The binder covers a patch of short helices and loops on a phage protein from Hyphomicrobiales, a surface where aliphatic and aromatic side chains lie among charged ones and exposed backbone. The target sequence may represent just one domain of that protein. All structures and binding outcomes here come from computation, and none has been measured.

Target sequence: MIEVQRVGEGDPLDFEVVVREGESETRHRVTMSDVKSKQLTAGKHTPERCLEAAFRFLLDREPKESILARFDMSVISRYFPEFEQELPRYLSRL

Starting design, a helical minibinder of 81 residues: SSMSEEKRELRRLLRELRRIRREVGKLGKEDLRVLLRILKVAERAFAEYVERSMSDENFDEKVKVHREFQSIINKIRRLLQ

Modelled complex:
Amino acid sequence: MIEVQRVGEGDPLDFEVVVREGESETRHRVTMSDVKSKQLTAGKHTPERCLEAAFRFLLDREPKESILARFDMSVISRYFPEFEQELPRYLSRL
Amino acid sequence: SSMSEEKRELRRLLRELRRIRREVGKLGKEDLRVLLRILKVAERAFAEYVERSMSDENFDEKVKVHREFQSIINKIRRLLQ
Repeated sequence: MIEVQRVGEGDPLDFEVVVREGESETRHRVTMSDVKSKQLTAGKHTPERCLEAAFRFLLDREPKESILARFDMSVISRYFPEFEQELPRYLSRL
Repeated sequence: SSMSEEKRELRRLLRELRRIRREVGKLGKEDLRVLLRILKVAERAFAEYVERSMSDENFDEKVKVHREFQSIINKIRRLLQ
């Protein structure tokens, strides 16, 4: 289960993401510029849906404990070069 | 420079981790369980190091090392299944 909450109003956008699996949870602080959000979603989805899709992508590839505790959205492509190409599939499943 | 020395150390660590990944298949299950515990601790510590320095010129080298930790851990999990 992935929960996304915006925690600020500025730019970059600032979020807390909570991942829960059974009795364990991890918390992640993630930033993303308004421009990057619109680029990643083709303007068709909220930043929150973009983050949910991104975390579904990450969780298919690594356990929640391996996801960085704090990062900017741009970091994902540095770990997984296919991220931007694959993200639309995850967005369509929401 | 200290950034140059860091890069050499990261490359050395990556080579050593890749050697470990090639060799873990030779270990029995008890040894794999011990190694898994050790590698999980090391992986977490390395992630914190990455988190402290995400904007520097060695970031891509740090990502390679972090991914290698994850790769070894995943291999051990498969061997223990």

Initially, the binder's second helix and the loop after it meet the target from Glu65 to Phe71, while its third helix lies along target Val75, Arg78, Tyr79 and Phe80 and reaches Glu62. Each mutant is made from, and compared with, the best design so far. All substitutions are in the binder.

Q: What happens with A47R and V63R together?

A: The mutant ranks far lower. Binder Ala47, in the second helix, only grazes target Leu68, while Val63, in the third, rests against target Tyr79. With arginines there, no reliable complex emerges. Long, charged side chains may crowd these nonpolar spots, though either could be responsible.

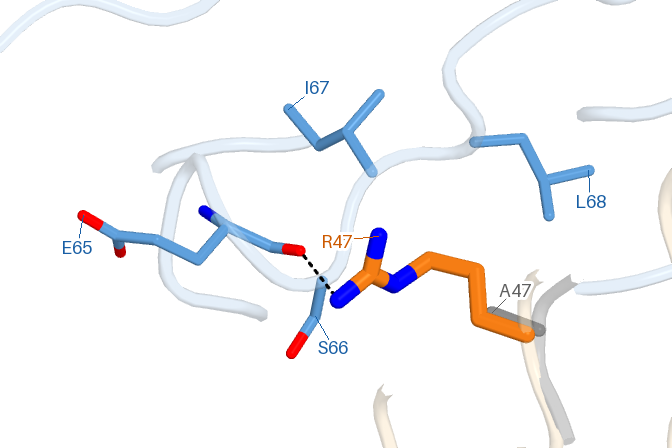
A47R near target Glu65, Ser66, Ile67 and Leu68, with the old side chain gray, the new one orange and target residues blue. Each close-up shows one of several predicted models, with close polar atoms joined by dashes; the text counts only contacts that most of the models share.

Q: How does F59E fare?

A: It is predicted to bind much worse. In the third helix, binder Phe59 lies against target Val75 and Arg78, and with glutamate the model cannot settle on a pose. Although an acid might seem to suit arginine, this spot probably needs a nonpolar surface.

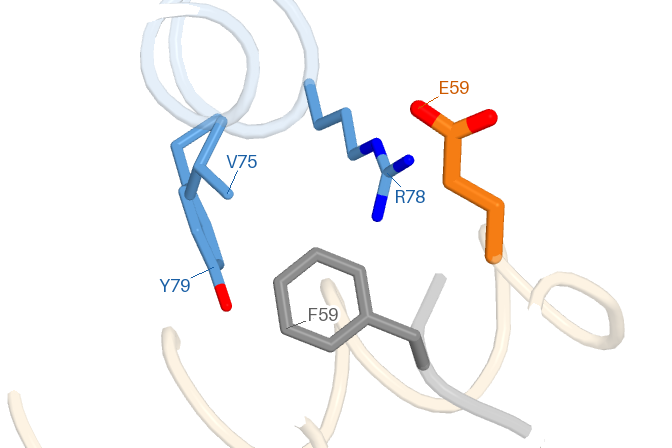
F59E beside target Val75, Arg78 and Tyr79.

Q: What does F59Y do?

A: This mutant ranks lower. Binder Tyr59 keeps the contacts with target Val75 and Arg78, and binder Gln70 gains a hydrogen bond to the backbone of target Ser66. The contacts do not explain the decline, but the added hydroxyl may be costly to bury.

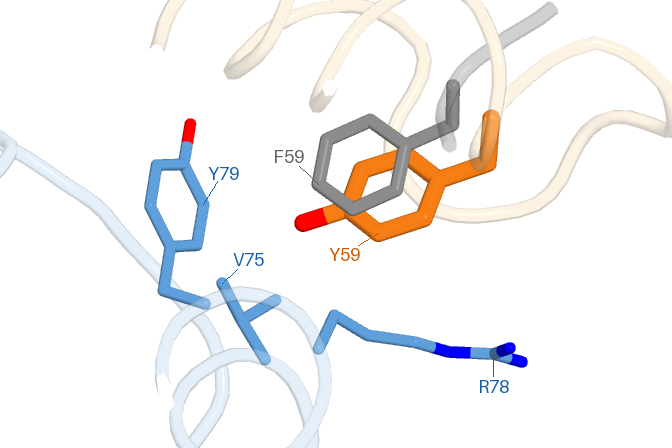
F59Y with target Val75, Arg78 and Tyr79.

Q: What about E43R with F59L?

A: The pair is predicted to be harmless, ranking about level. In the second helix, binder Arg43 hydrogen-bonds to target Ser66, which glutamate only brushed, and binder Gln70 also bonds to that serine. Binder Leu59 loses target Val75 and hardly reaches Arg78. Gains and losses may cancel, and neither substitution is kept.

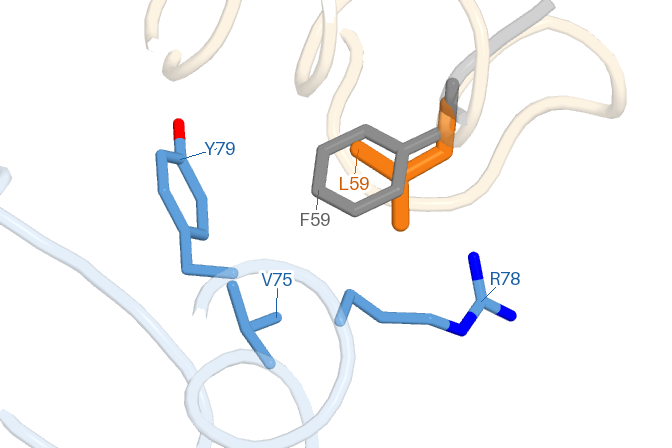
F59L near target Val75, Arg78 and Tyr79.

Q: How does F59V compare?

A: The ranking is essentially unchanged. Binder Val59 still sits against target Arg78, and binder Met54 picks up the contact with target Val75. A smaller nonpolar residue seems tolerable, perhaps because a neighbor covers for it. Phenylalanine stays.

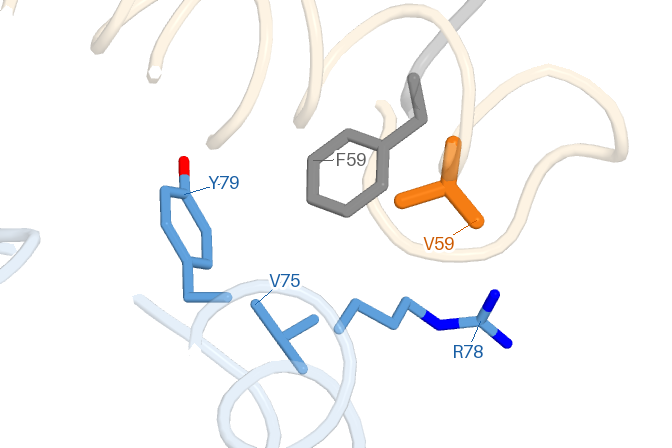
F59V alongside target Val75, Arg78 and Tyr79.

Q: What follows from E51K and D60E?

A: The mutant is far inferior by the score. Binder Glu51, in the second helix, lies on target Leu68 and Ala69 and hydrogen-bonds to the latter's backbone. Binder Asp60, in the third, forms a salt bridge with target Arg78. The mutant has no dependable pose, possibly because lysine is repelled by nearby target Arg70 or the longer acid misaligns the bridge.

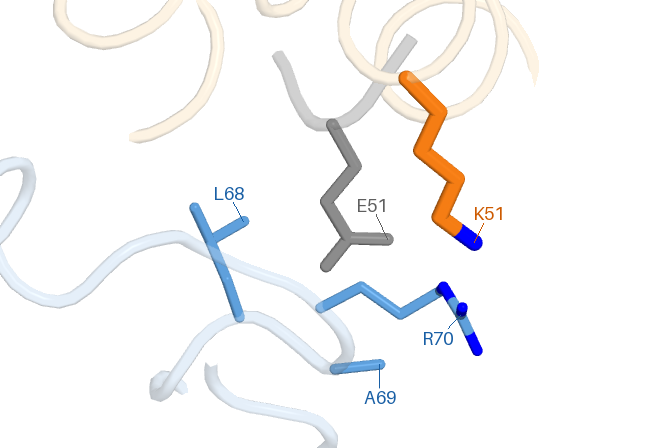
E51K by target Leu68, Ala69 and Arg70.

Q: What is the effect of D60S, R67Q and R77E?

A: Together they are predicted to be very harmful, and the binder's placement becomes uncertain. In its third helix, Ser60 cannot form the salt bridge to target Arg78, Gln67 shortens the arginine that lay across target Tyr79 and Phe80, and Glu77 replaces a residue that skimmed target Pro63. The first two disturb more substantial contacts and are the likelier causes.

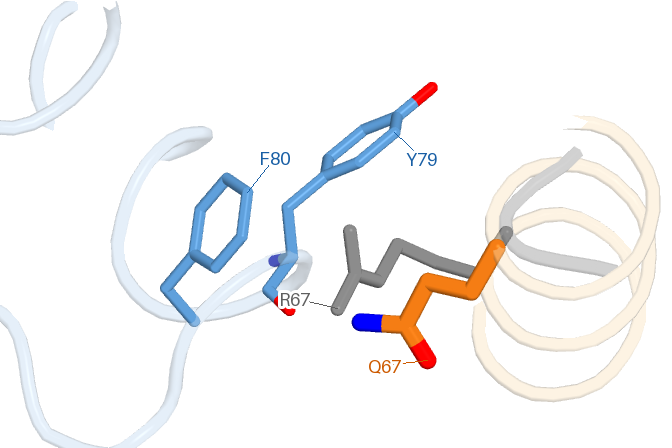
R67Q near target Tyr79 and Phe80, with the mutant laid onto the earlier design's pose.

Q: How do M54L and F59Y perform together?

A: They rank much lower, with no trustworthy pose. Binder Met54, in the loop, had rested on target Phe71, and binder Phe59 on target Val75 and Arg78. F59Y alone already ranks lower, and a branched, less flexible leucine may compound the problem.

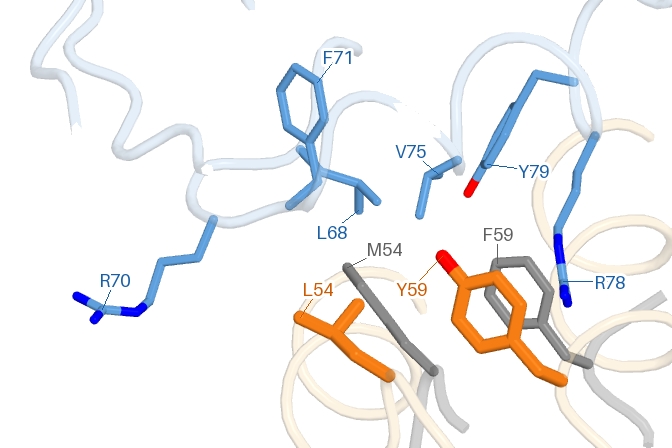
F59Y and M54L among target Leu68, Arg70, Phe71, Val75, Arg78 and Tyr79.

Q: What comes of E43T, M54I and Q70Y?

A: The mutant ranks about the same and is not retained. In the third helix, binder Tyr70 trades a hydrogen bond to target Glu62 for packing against Glu62, Pro63, Ser66 and Phe80. Binder Val50 gains target Leu68, and binder His66 bonds to the target Ser66 backbone.

Binder Thr43, like the glutamate, only brushes that serine. Binder Ile54 gives up target Phe71 for glancing contacts with Leu68, Arg70 and Val75, and binder Phe59 loses Val75. Weaker packing here may offset the tyrosine's broader reach.

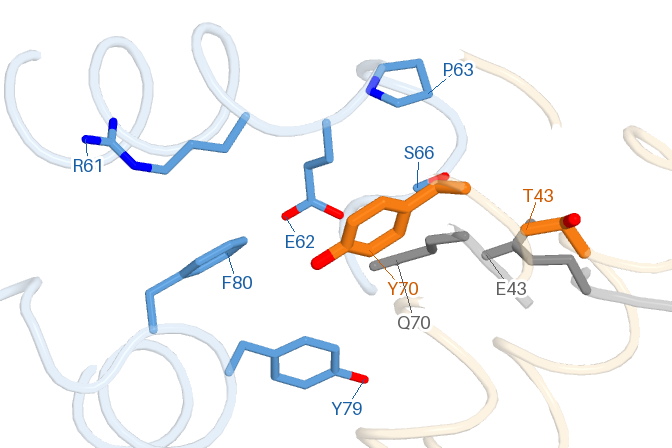
Q70Y and E43T near target Glu62, Pro63, Ser66 and Phe80.

Q: And R44H, E51I and H66I?

A: This combination is predicted to bind far worse and yields no convincing complex. Binder Arg44 and Glu51 had hydrogen-bonded to the target backbone at Glu65 and Ala69, and binder His66 had both bonded to and packed against target Tyr79. Isoleucine side chains cannot hydrogen-bond, and histidine lacks arginine's reach, but the individual costs are unknown.

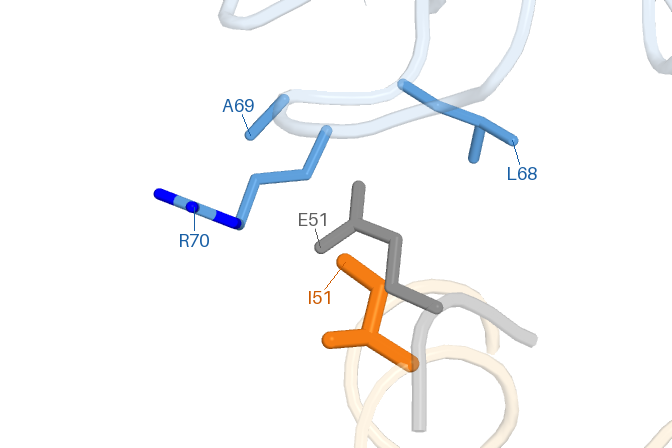
E51I beside target Leu68, Ala69 and Arg70, with the mutant placed on the earlier design's pose.

Q: What happens with E51F and M54F?

A: The mutant ranks lower, and its pose is uncertain. Rigid rings replace the flexible binder side chains that met target Leu68, Ala69 and Phe71. They may be hard to accommodate together, though neither is tested separately.

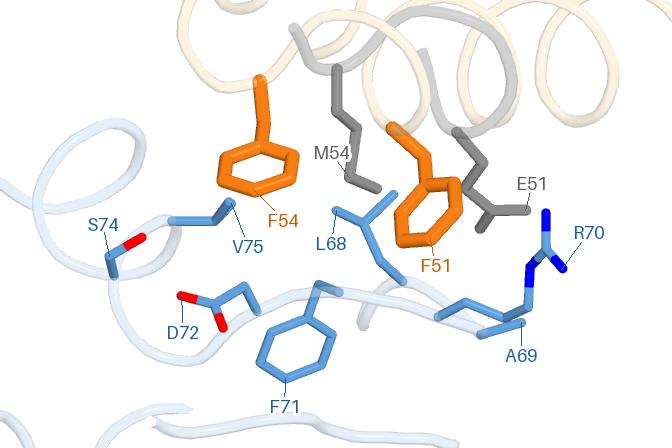
E51F and M54F along the target stretch from Leu68 to Val75.

Q: What does M54Y do?

A: It ranks higher and becomes the best design so far. The binder's loop residue shifts from target Phe71 to Asp72 and Val75. Tyrosine plausibly suits this mixed patch, offering a ring to the valine and a polar tip compatible with the acid.

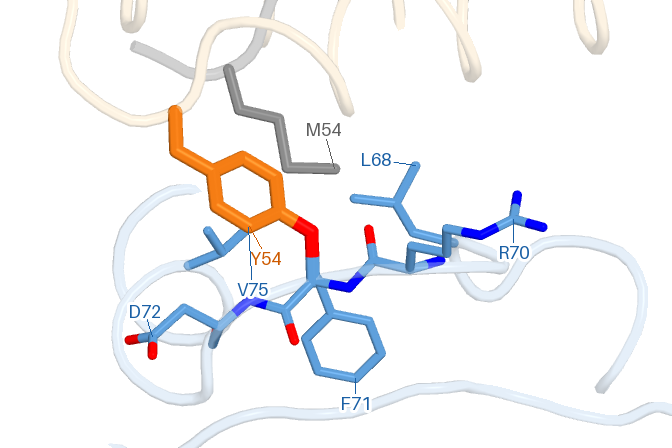
M54Y near target Phe71, Asp72 and Val75.

Q: How do Y54R, S55T and N74H fare?

A: The mutant is predicted to bind far better, and all three are carried forward. Binder Arg54 gives up the tyrosine's contacts and finds no lasting partner. Next to it, binder Thr55 hydrogen-bonds through its backbone to target Arg78, where serine made no stable contact. Position 74, in the binder's third helix, has no persistent partner before or after in this comparison. The loop may now sit more favorably, but no single substitution can be credited.

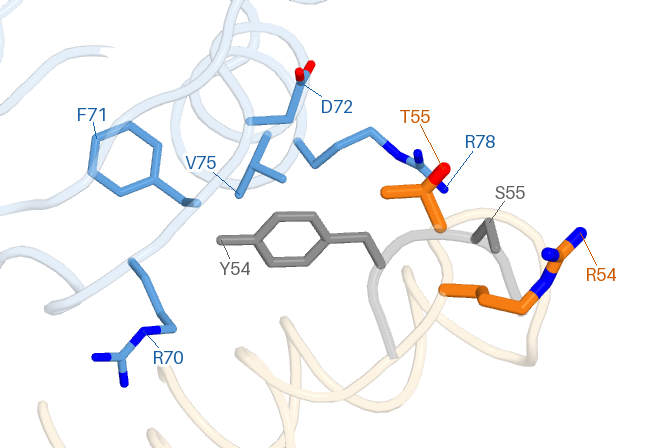
Y54R and S55T with target Arg70, Phe71, Asp72, Val75 and Arg78.

Q: What is the result of E51A?

A: It is inferior by the score. Binder Ala51 loses the packing on target Leu68 and Ala69 and the backbone hydrogen bond, leaving only a faint contact with target Arg70. A methyl group is probably too short to cover this patch.

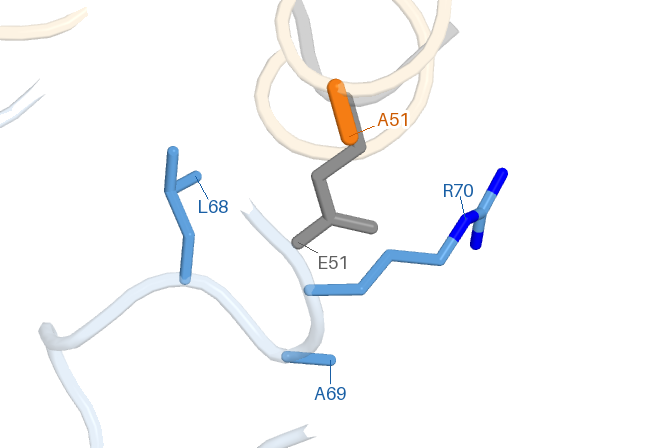
E51A facing target Leu68, Ala69 and Arg70.

Q: What about E51M with R77E?

A: The pair is predicted to be helpful, giving a new best design so far. Binder Met51 forgoes the hydrogen bond but lies across target Leu68, Ala69 and Arg70, while binder Glu48 gains a salt bridge to Arg70. Binder position 77 has no consistent contact with either residue. Methionine's long, flexible, nonpolar chain is a plausible cause, although the charge reversal could also contribute.

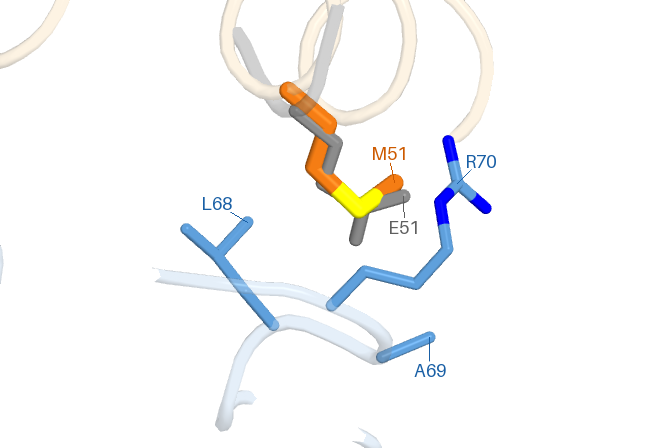
E51M against target Leu68, Ala69 and Arg70.

Q: How does F59Y fare in this background?

A: It ranks lower again. Binder Tyr59 meets target Val75 and Arg78 just as phenylalanine does, so the contacts offer no explanation. The repeat supports the inference that a polar group is unwelcome here.

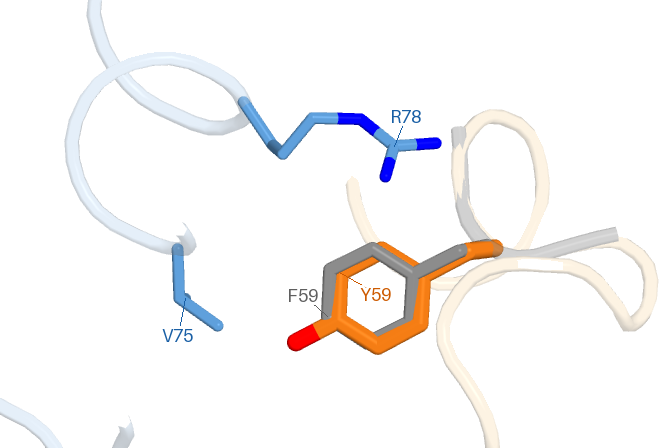
F59Y next to target Val75 and Arg78.

Q: What does A47Q do?

A: The mutant is predicted to bind worse. Binder Gln47 presses on target Leu68, which alanine only grazed, and binder Arg44 gains a hydrogen bond to the target Glu65 backbone. However, binder Met51 loses Leu68, suggesting that glutamine displaces a better-suited partner.

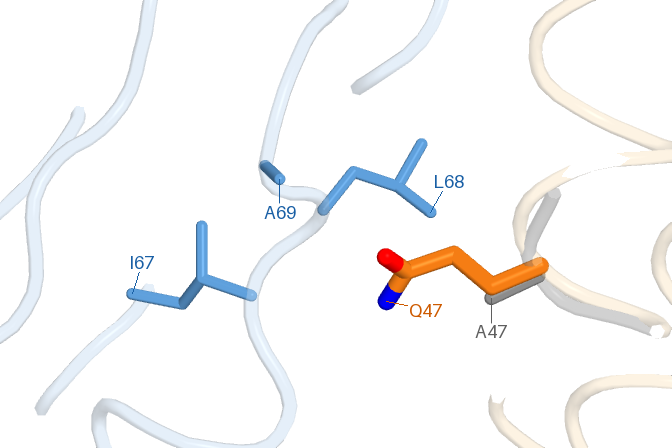
A47Q near target Ile67, Leu68 and Ala69.

Q: What if A47Q is combined with E61A?

A: The mutant ranks far lower, and no reliable pose is found. Binder Gln47 again replaces the small residue facing target Leu68. Binder Glu61, in the third helix, had no steady partner on the target, so contacts do not explain the steeper fall.

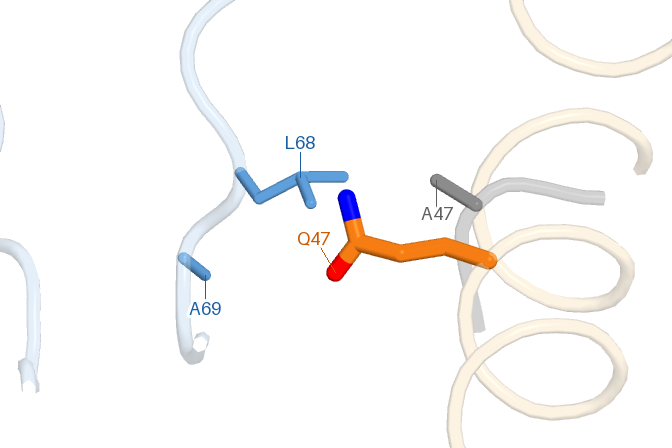
A47Q beside target Leu68 and Ala69.

Q: How do A47Q, K64E and Q70L compare?

A: They are predicted to be very harmful. Binder Gln47 again packs against target Leu68, and binder position 64 stays out of regular contact. Binder Leu70 rests on target Ser66 but cannot keep glutamine's hydrogen bond to its backbone. Binder Thr55 also loses its bond to target Arg78, and binder Arg67 loses target Phe80. Such scattered losses suggest that the whole binder shifts.

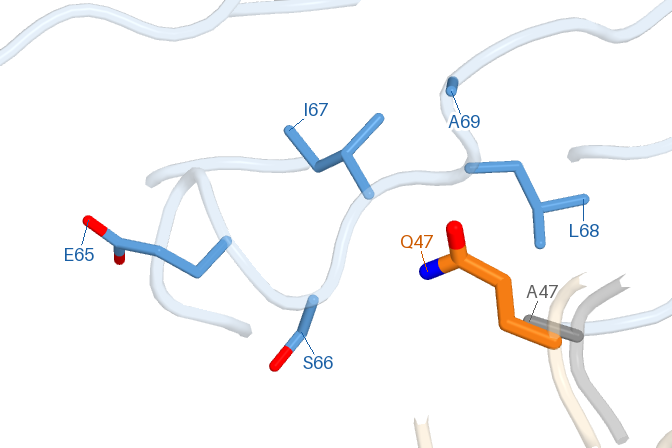
A47Q by target Glu65, Ser66, Ile67, Leu68 and Ala69.

The best design overall carries E51M, M54R, S55T, N74H and R77E. It ranks far higher than the start, and its interface is predicted with confidence.

Final design: SSMSEEKRELRRLLRELRRIRREVGKLGKEDLRVLLRILKVAERAFAEYVMRSRTDENFDEKVKVHREFQSIIHKIERLLQ

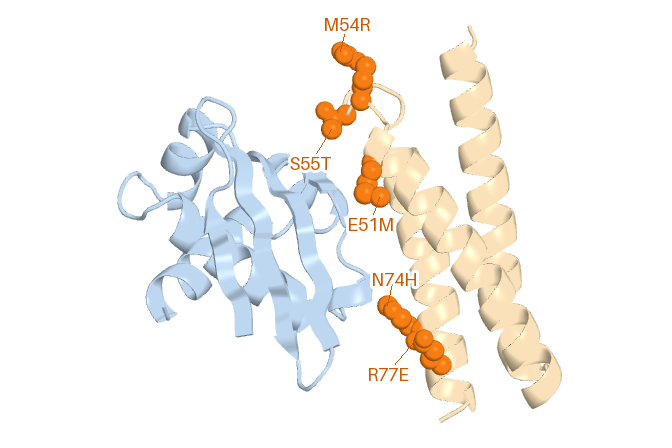
The final complex, with the target pale blue, the binder pale orange and side chains that differ from the start as orange spheres.

The predictions favor a long, flexible, nonpolar side chain at binder position 51, covering target Leu68, Ala69 and Arg70, with binder Glu48 pairing with that arginine and a small Ala47 leaving room. Target Arg78 is a hub, taking a salt bridge from binder Asp60, a backbone hydrogen bond from binder Thr55 and packing from binder Phe59 and Val63. Binder position 59 appears to need a nonpolar residue, with phenylalanine and valine ranking alike, whereas position 54 needs no lasting contact in the final design.

Target Tyr79 and Phe80 are covered by binder Val63, His66 and Arg67, the last two combining packing with hydrogen bonds. In the final model, binder Gln70 and His74 hydrogen-bond to target Ser66, and His74 also rests on target Pro63. Support for keeping these residues comes from the modelled contacts and from combined substitutions, so it is less direct.

On the binder, the predictions argue against glutamate or tyrosine at 59, alanine at 51 and enlarging Ala47 to glutamine. They also disfavor changing several established contacts at once, which often leaves no reliable complex.